Tuning a minibinder against a PadR family regulator

The binder covers a patch of short helices, strands and loops on its target, a PadR family transcriptional regulator from Hyphomonas. This surface mixes aromatic rings and prolines with small side chains and a run of positive charge.

Target sequence: MAMEQHTIRVTGQTLKVLSFLLEKHPEPVSGADIINSKRILSGTLYPLLDRLATYGLLSSRWEDVDPSVVKRPRKRLYKMTADGVHRASQILQEHGIAIKSSPSRHNAPVEDG

Starting binder, 94 residues: EEEEEYSELDLLDAIINKAIFFPDEITDEQFEEIAEAASKVEPDEEFFEELEEAFEEMSERSQRTFMRIMKRLAKRGFKKFAEFYKMMKKKYFQ

Predicted structure:
Amino acid sequence: MAMEQHTIRVTGQTLKVLSFLLEKHPEPVSGADIINSKRILSGTLYPLLDRLATYGLLSSRWEDVDPSVVKRPRKRLYKMTADGVHRASQILQEHGIAIKSSPSRHNAPVEDG
Amino acid sequence: EEEEEYSELDLLDAIINKAIFFPDEITDEQFEEIAEAASKVEPDEEFFEELEEAFEEMSERSQRTFMRIMKRLAKRGFKKFAEFYKMMKKKYFQ
Repeated sequence: MAMEQHTIRVTGQTLKVLSFLLEKHPEPVSGADIINSKRILSGTLYPLLDRLATYGLLSSRWEDVDPSVVKRPRKRLYKMTADGVHRASQILQEHGIAIKSSPSRHNAPVEDG
Repeated sequence: EEEEEYSELDLLDAIINKAIFFPDEITDEQFEEIAEAASKVEPDEEFFEELEEAFEEMSERSQRTFMRIMKRLAKRGFKKFAEFYKMMKKKYFQ
């Protein structure tokens, strides 16, 4: 069968984002959650998340809240798709990043910070 | 007590994601969400640098809606957004 033709440009920011989303899966997260946990400068994160969703790695939806009650805008929530979990695990593995989603006796050694 | 960072992030999220997901136009209700969040924060230079970085990575359609949002905020009286809007028009649209 023909493979998907989508080639994801993998940067350090992409790896950090995929690692966080995989660790949180299946819990949905907002862009703010990612920024707070990874101390990423935030402006380019959102176009990246949109690209990952376009490639089928994430799904997203607006939160179902009343902004006047919560006193803030609705946030966009992101969650990995089943295909996204598989593809993100492959990408992280190809870049030598330990994946904590499976039980094992030993975690992979930390090679890069 | 340290909710200013959440409010700035909420505002950043709202502006950028509405431009991305509604690239042709936003509704008045969607704009009022942004304006309400903008009334609660004192954005700094870093906030506007992050907005500009996101703008540069958006599609042309999203960029146009982004600029309409900035213009509407300027008209609503948010002075830092008015300064930002004038700078962005000069830099990217002459």

The binder's first helix lies across target Ile35, Tyr46 and Trp62. Its second meets the target loop around Pro73, and its third sits by target Ser42 and Gly43. However plausible, all structures and binding effects here are computed predictions, not measurements. Each mutant is made from the best design so far, called the parent, and compared with it.

After L9I, how well does this binder bind? Probably far better than before, and this mutant becomes the parent. In the first helix, binder Leu9 touches target Ile35, while isoleucine also reaches target Ala32, suggesting that its branching fits better. Binder Leu12 and Ile16 pick up target Leu41 and Gly43 respectively, though binder Asn17 loses its hydrogen bond to target Tyr78.

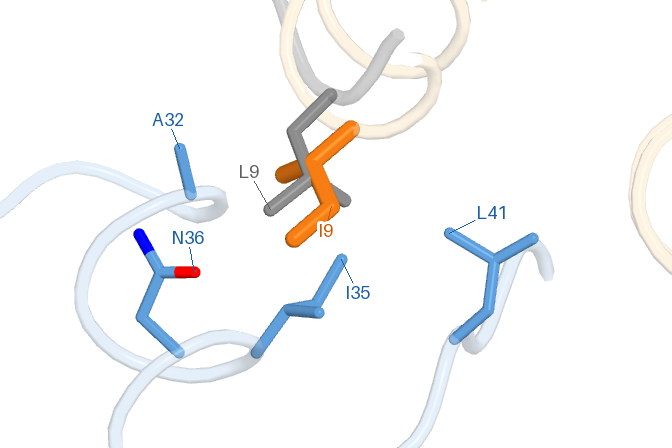
L9I beside target Ala32 and Ile35, with the old side chain gray, the new one orange and target residues blue. In every panel, a dashed line is a polar contact in that particular model; some don't hold up in repeat predictions, and the text doesn't count them.

Judge the N17M mutant: does binding to the target drop? Yes, it is predicted to drop sharply. Methionine keeps this first-helix position against target Tyr46 and Trp62 and adds Arg76. However, binder Leu12 and Ile16 lose their new contacts, and binder Glu33 loses a hydrogen bond to the target backbone. The longer side chain may unsettle the surrounding fit.

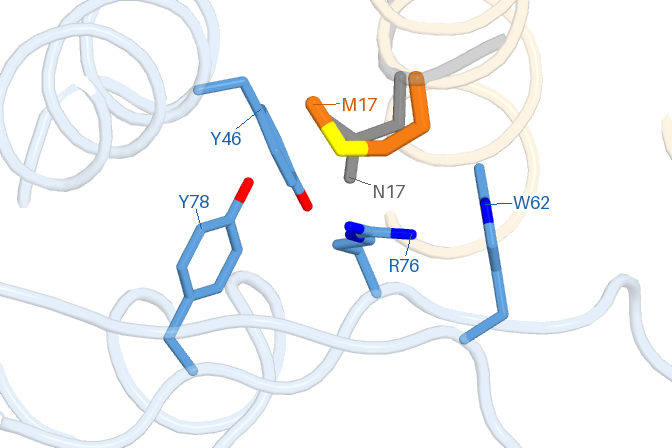
N17M among target Tyr46, Trp62 and Arg76.

If we introduce D13V and A14M, should we expect the binder to improve? No, expect a steep decline. In the parent's first helix, Asp13 hydrogen-bonds to target Tyr46 and Ala14 rests on target Pro73. The mutant cannot be placed reliably on the target. Removing the polar group or crowding the proline could each be responsible.

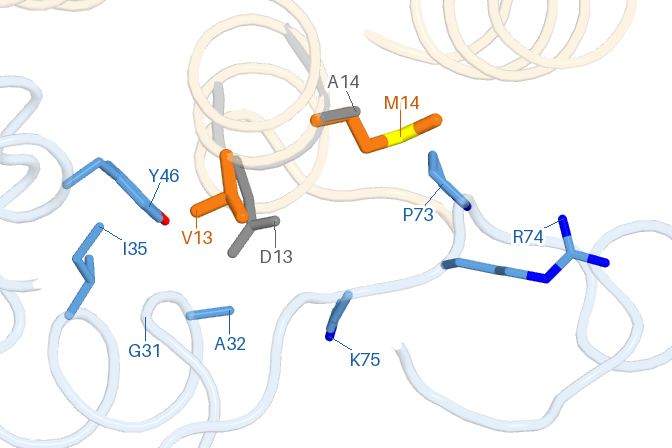
D13V and A14M laid onto the parent's pose, near target Tyr46 and Pro73.

Does N17L strengthen binding? No, predicted binding gets weaker. Like methionine, leucine retains target Tyr46 and Trp62 and adds Arg76. But binder Asp10 loses its salt bridge to target Lys75, and binder Ile20 leaves target Asp50, losses that may outweigh the local gain.

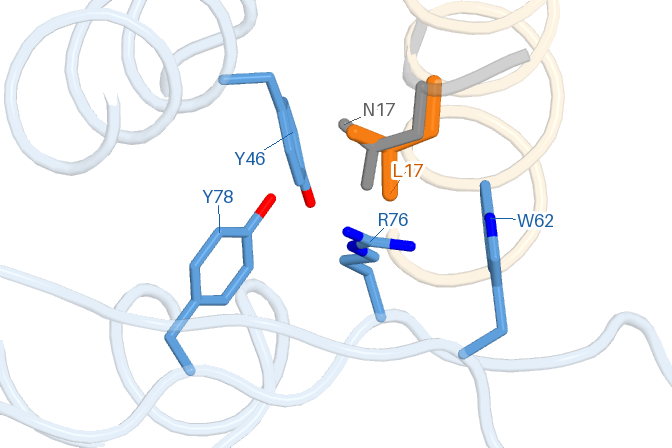
N17L with target Tyr46, Trp62 and Arg76.

After L12F and A54D, how well does the binder bind? Probably far less well. Binder Leu12, in the first helix, lies against target Leu41 and Tyr46, while binder Ala54, in the third, meets target Gly43. No dependable arrangement emerges for the mutant. Either larger side chain might crowd this region, but their effects cannot be separated.

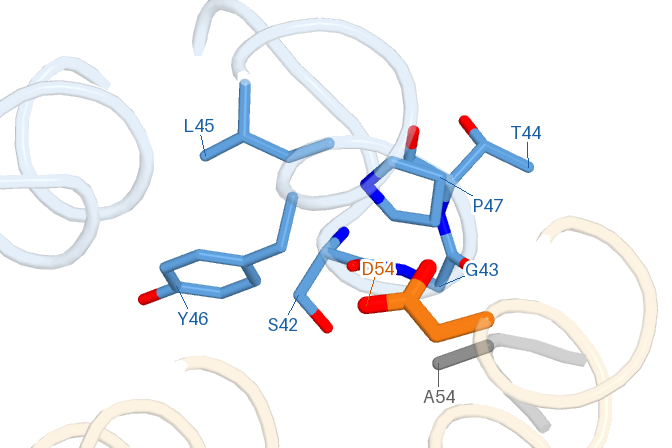
A54D facing target Ser42 and Gly43.

Judge the mutant with Y6S and F21E: does binding drop? Yes, a large drop is predicted. Binder position 6, in a loop, has no lasting target contact before or after. On the first helix, Glu21 keeps phenylalanine's contacts with target Trp62 and Arg76 and forms a salt bridge to the latter, but it also approaches target Asp50. Repulsion between those acids may hurt, although Y6S could contribute.

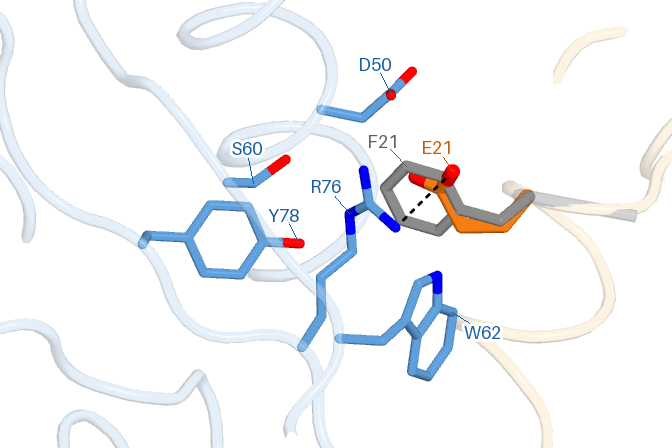
F21E near target Asp50, Trp62 and Arg76.

If we introduce L12V and E29V, should we expect improvement? No, expect a large decline. The shorter binder Val12 still touches target Tyr46 but no longer reaches Leu41. Binder position 29, in the second helix, makes no stable target contact either way, yet nearby Glu33 loses its hydrogen bond to the backbone of target Arg74. Either mutation could be costly.

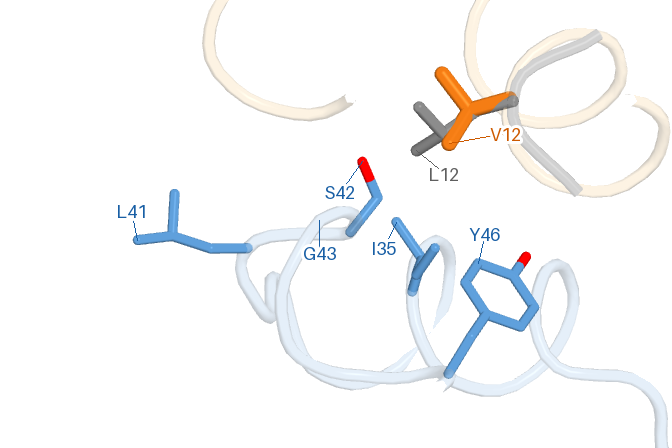
L12V beside target Leu41 and Tyr46.

Do Y6K and D13H strengthen binding? No, modelled binding gets much weaker, and the binder's placement becomes uncertain. Binder Tyr6 has no persistent target contact in the parent, whereas Asp13 hydrogen-bonds to target Tyr46. That makes the bulkier histidine the likelier cause, though the pair does not isolate it.

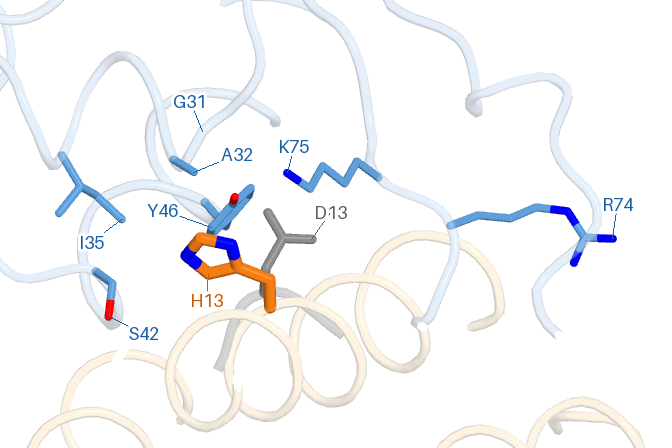
D13H near target Gly31, Ala32 and Tyr46.

After F21N, how well does the binder bind? Probably better, and this mutant becomes the parent, keeping L9I. Binder Asn21 retains target Trp62 but gives up Arg76, and the binder shifts. Its Asp13 gains target Gly31 and Ala32, its Asn17 trades target Tyr46 for Arg76, and its Leu12 and Ile16 release target Leu41 and Gly43. A smaller, neutral side chain may permit better seating without bringing negative charge toward target Asp50.

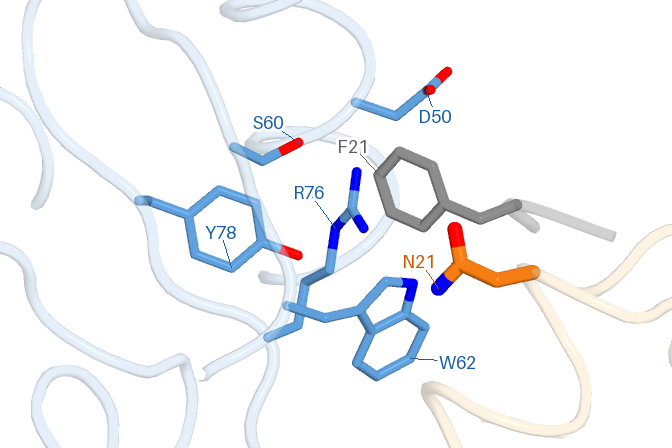
F21N with target Asp50, Trp62 and Arg76.

Judge N17M together with K18L: does binding drop? No, it is predicted to climb, and both mutations join the parent. Binder Met17 adds target Tyr46 to the Trp62 and Arg76 contacts of asparagine. Next door, binder Lys18 only grazes target Pro73 and Leu18 has no steady partner, while binder Ile34 gains that proline. Since N17M alone fares badly in the earlier parent, the difference may come from the shift with F21N, from K18L, or from both.

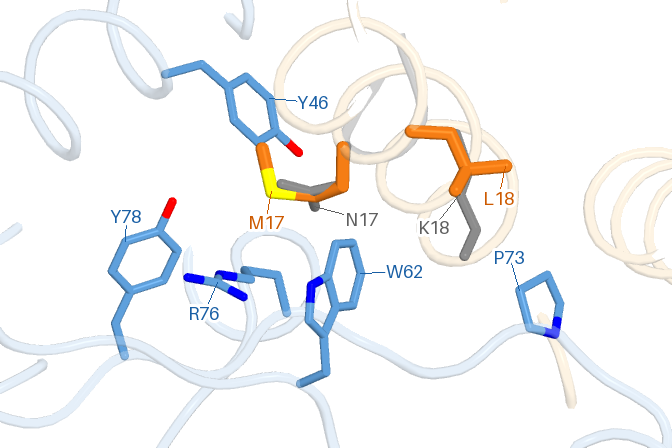
N17M and K18L near target Tyr46, Trp62, Pro73 and Arg76.

If we introduce L12P, should we expect the binder to improve? No, expect a severe decline. Binder Leu12 now only brushes target Ile35 and Ser42, yet the mutant finds no convincing placement. Proline lacks the backbone hydrogen used in helical bonding, so it probably distorts the first helix.

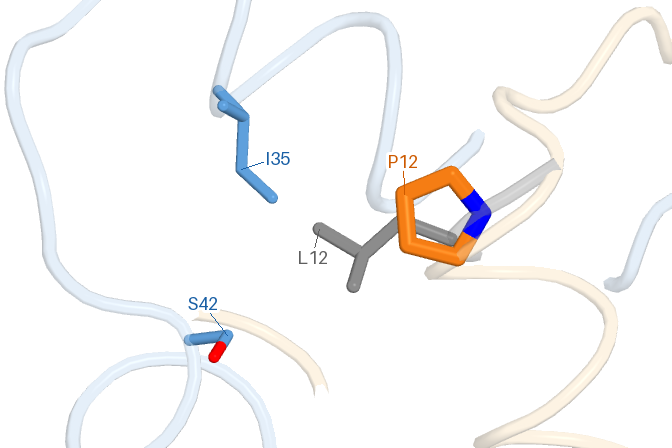
L12P laid onto the parent's pose, beside target Ile35 and Ser42.

Does I9Q strengthen binding? No, computed binding gets far weaker. Binder Ile9 nestles against target Ala32, Ile35 and Asn36, and glutamine holds none of them. The binder shifts, and its Asp13 leaves target Gly31 and Ala32. This spot appears to need a compact hydrophobic side chain.

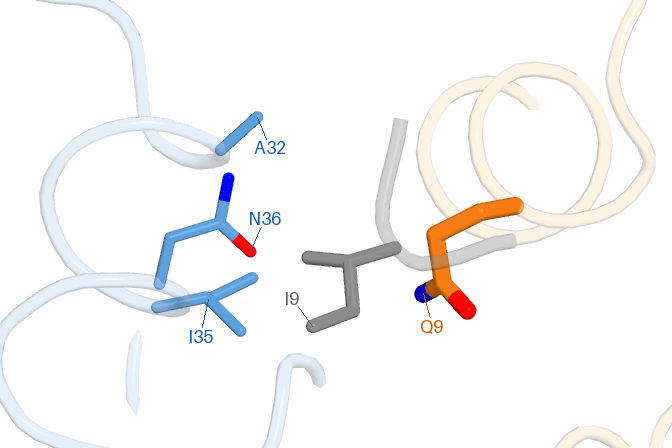
I9Q facing target Ala32, Ile35 and Asn36.

After I16L, how well does the binder bind? Probably less well. Both side chains reach target Tyr46 from the first helix. Although binder Ile20 and Ala37 gain contacts, binder Ala14 and Ile34 leave target Pro73, and binder Asn21 leaves target Trp62. Moving a branch point seems enough to disturb packing elsewhere.

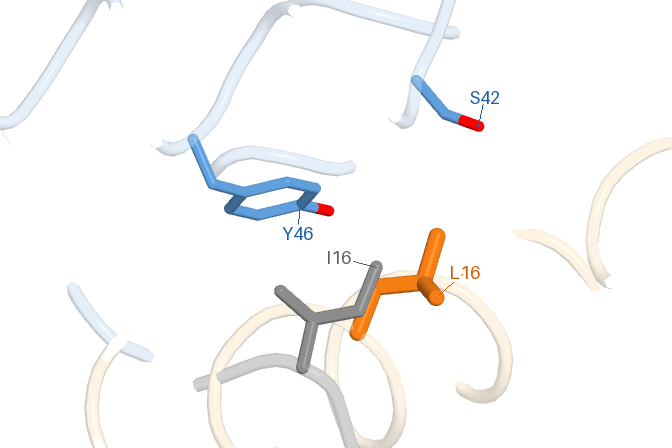
I16L beside target Ser42 and Tyr46.

Judge the D13M mutant: does binding drop? Yes, it is predicted to fall steeply, with no trustworthy fit to the target. Binder Asp13 sits against target Gly31 and Ala32 and hydrogen-bonds to target Tyr46. Methionine is longer and cannot replace that bond. Together with the valine and histidine mutants, this suggests a need for aspartate's short, polar shape.

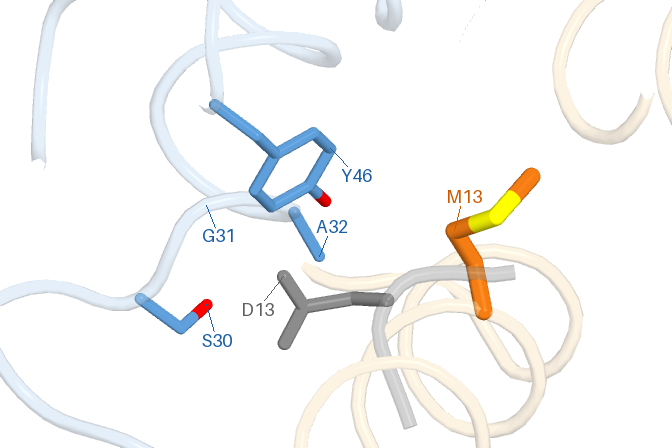
D13M laid onto the parent's pose, near target Gly31, Ala32 and Tyr46.

If we introduce A37I, should we expect improvement? No, expect a large decline. Binder Ala37, in the second helix, rests directly on target Pro73, and with isoleucine the bound arrangement is uncertain. There may be room for little more than a methyl group.

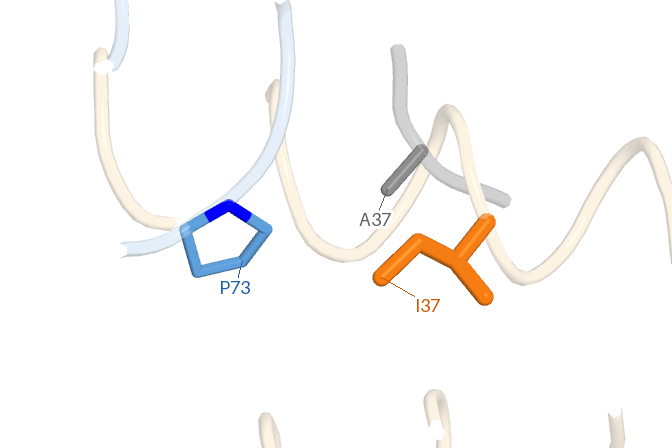
A37I opposite target Pro73.

Does A54S strengthen binding? No, predicted binding gets much weaker. Binder Ala54 lightly touches target Ser42 and Gly43, and serine also skims Tyr46. Binder Glu50 loses a backbone hydrogen bond to target Ser42, and target Pro73 exchanges binder Ile34 for binder Tyr6. These modest changes do not fully explain so large a decline.

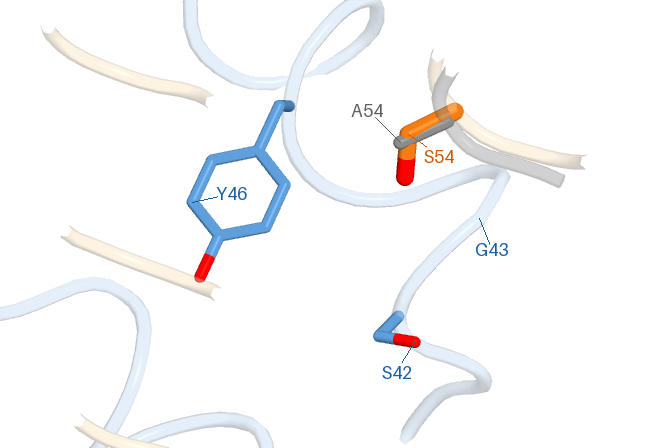
A54S near target Ser42, Gly43 and Tyr46.

After A37W, how well does the binder bind? Probably far less well. Tryptophan keeps alanine's contact with target Pro73 and adds Arg72, but binder Glu36 and Lys40 lose target Lys71, including the hydrogen bond from Lys40 to its backbone. As with isoleucine, bulk may keep the helix from settling against the loop.

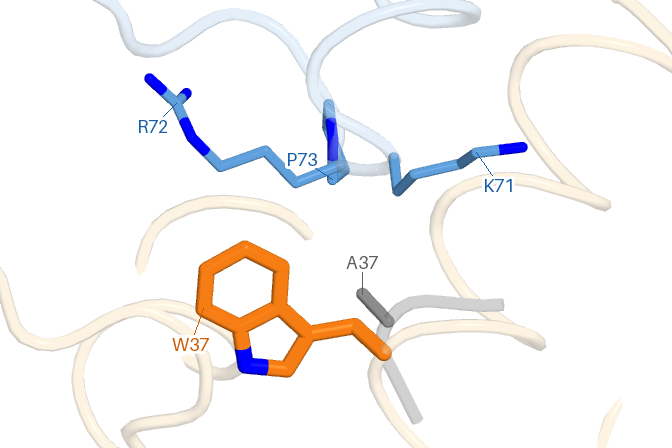
A37W beside target Lys71, Arg72 and Pro73.

Judge the I20L mutant: does binding drop? No, it is predicted to hold about steady, and the parent is kept. In the first helix, binder Ile20 scarcely reaches target Tyr46, while leucine lies against it. The closer contact brings no evident benefit.

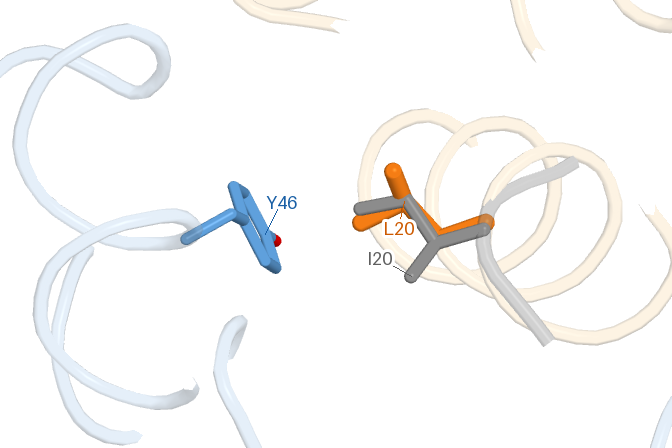
I20L next to target Tyr46.

The best design carries L9I, N17M, K18L and F21N. It is predicted to bind far better than the start, with a confidently modelled interface.

Final binder: EEEEEYSEIDLLDAIIMLAINFPDEITDEQFEEIAEAASKVEPDEEFFEELEEAFEEMSERSQRTFMRIMKRLAKRGFKKFAEFYKMMKKKYFQ

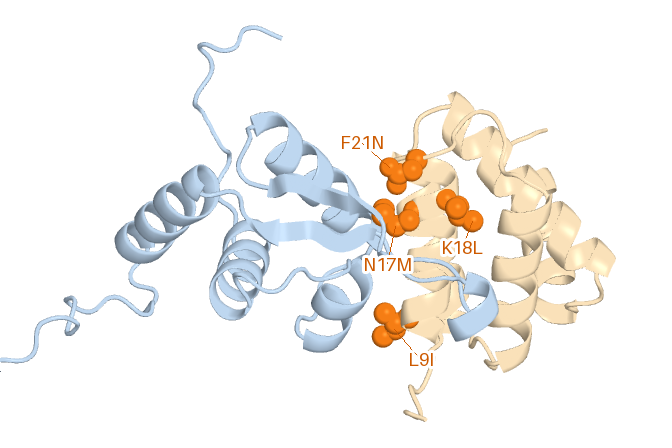
The final complex, with the target pale blue, the binder pale orange and the side chains changed from the start as orange spheres.

The predictions favor a binder whose first helix carries much of the interface. They favor branched, hydrophobic Ile9 against target Ala32, Ile35 and Asn36, with binder Asp13 hydrogen-bonding to target Tyr46 and binder Ile16 against the same ring. Near target Trp62 they prefer a neutral binder Asn21, while binder Met17 is favored only in the company of Asn21 and Leu18. Binder position 20 accepts isoleucine or leucine.

On the other helices, the predictions favor keeping binder Ala37 small against target Pro73 and binder Ala54 small beside target Gly43, with binder Lys40 and Glu50 hydrogen-bonding to target Lys71 and Ser42 respectively. They argue against enlarging those alanines, replacing binder Asp13, putting glutamine at binder position 9 or proline at 12, and, less certainly, placing an acid near target Asp50.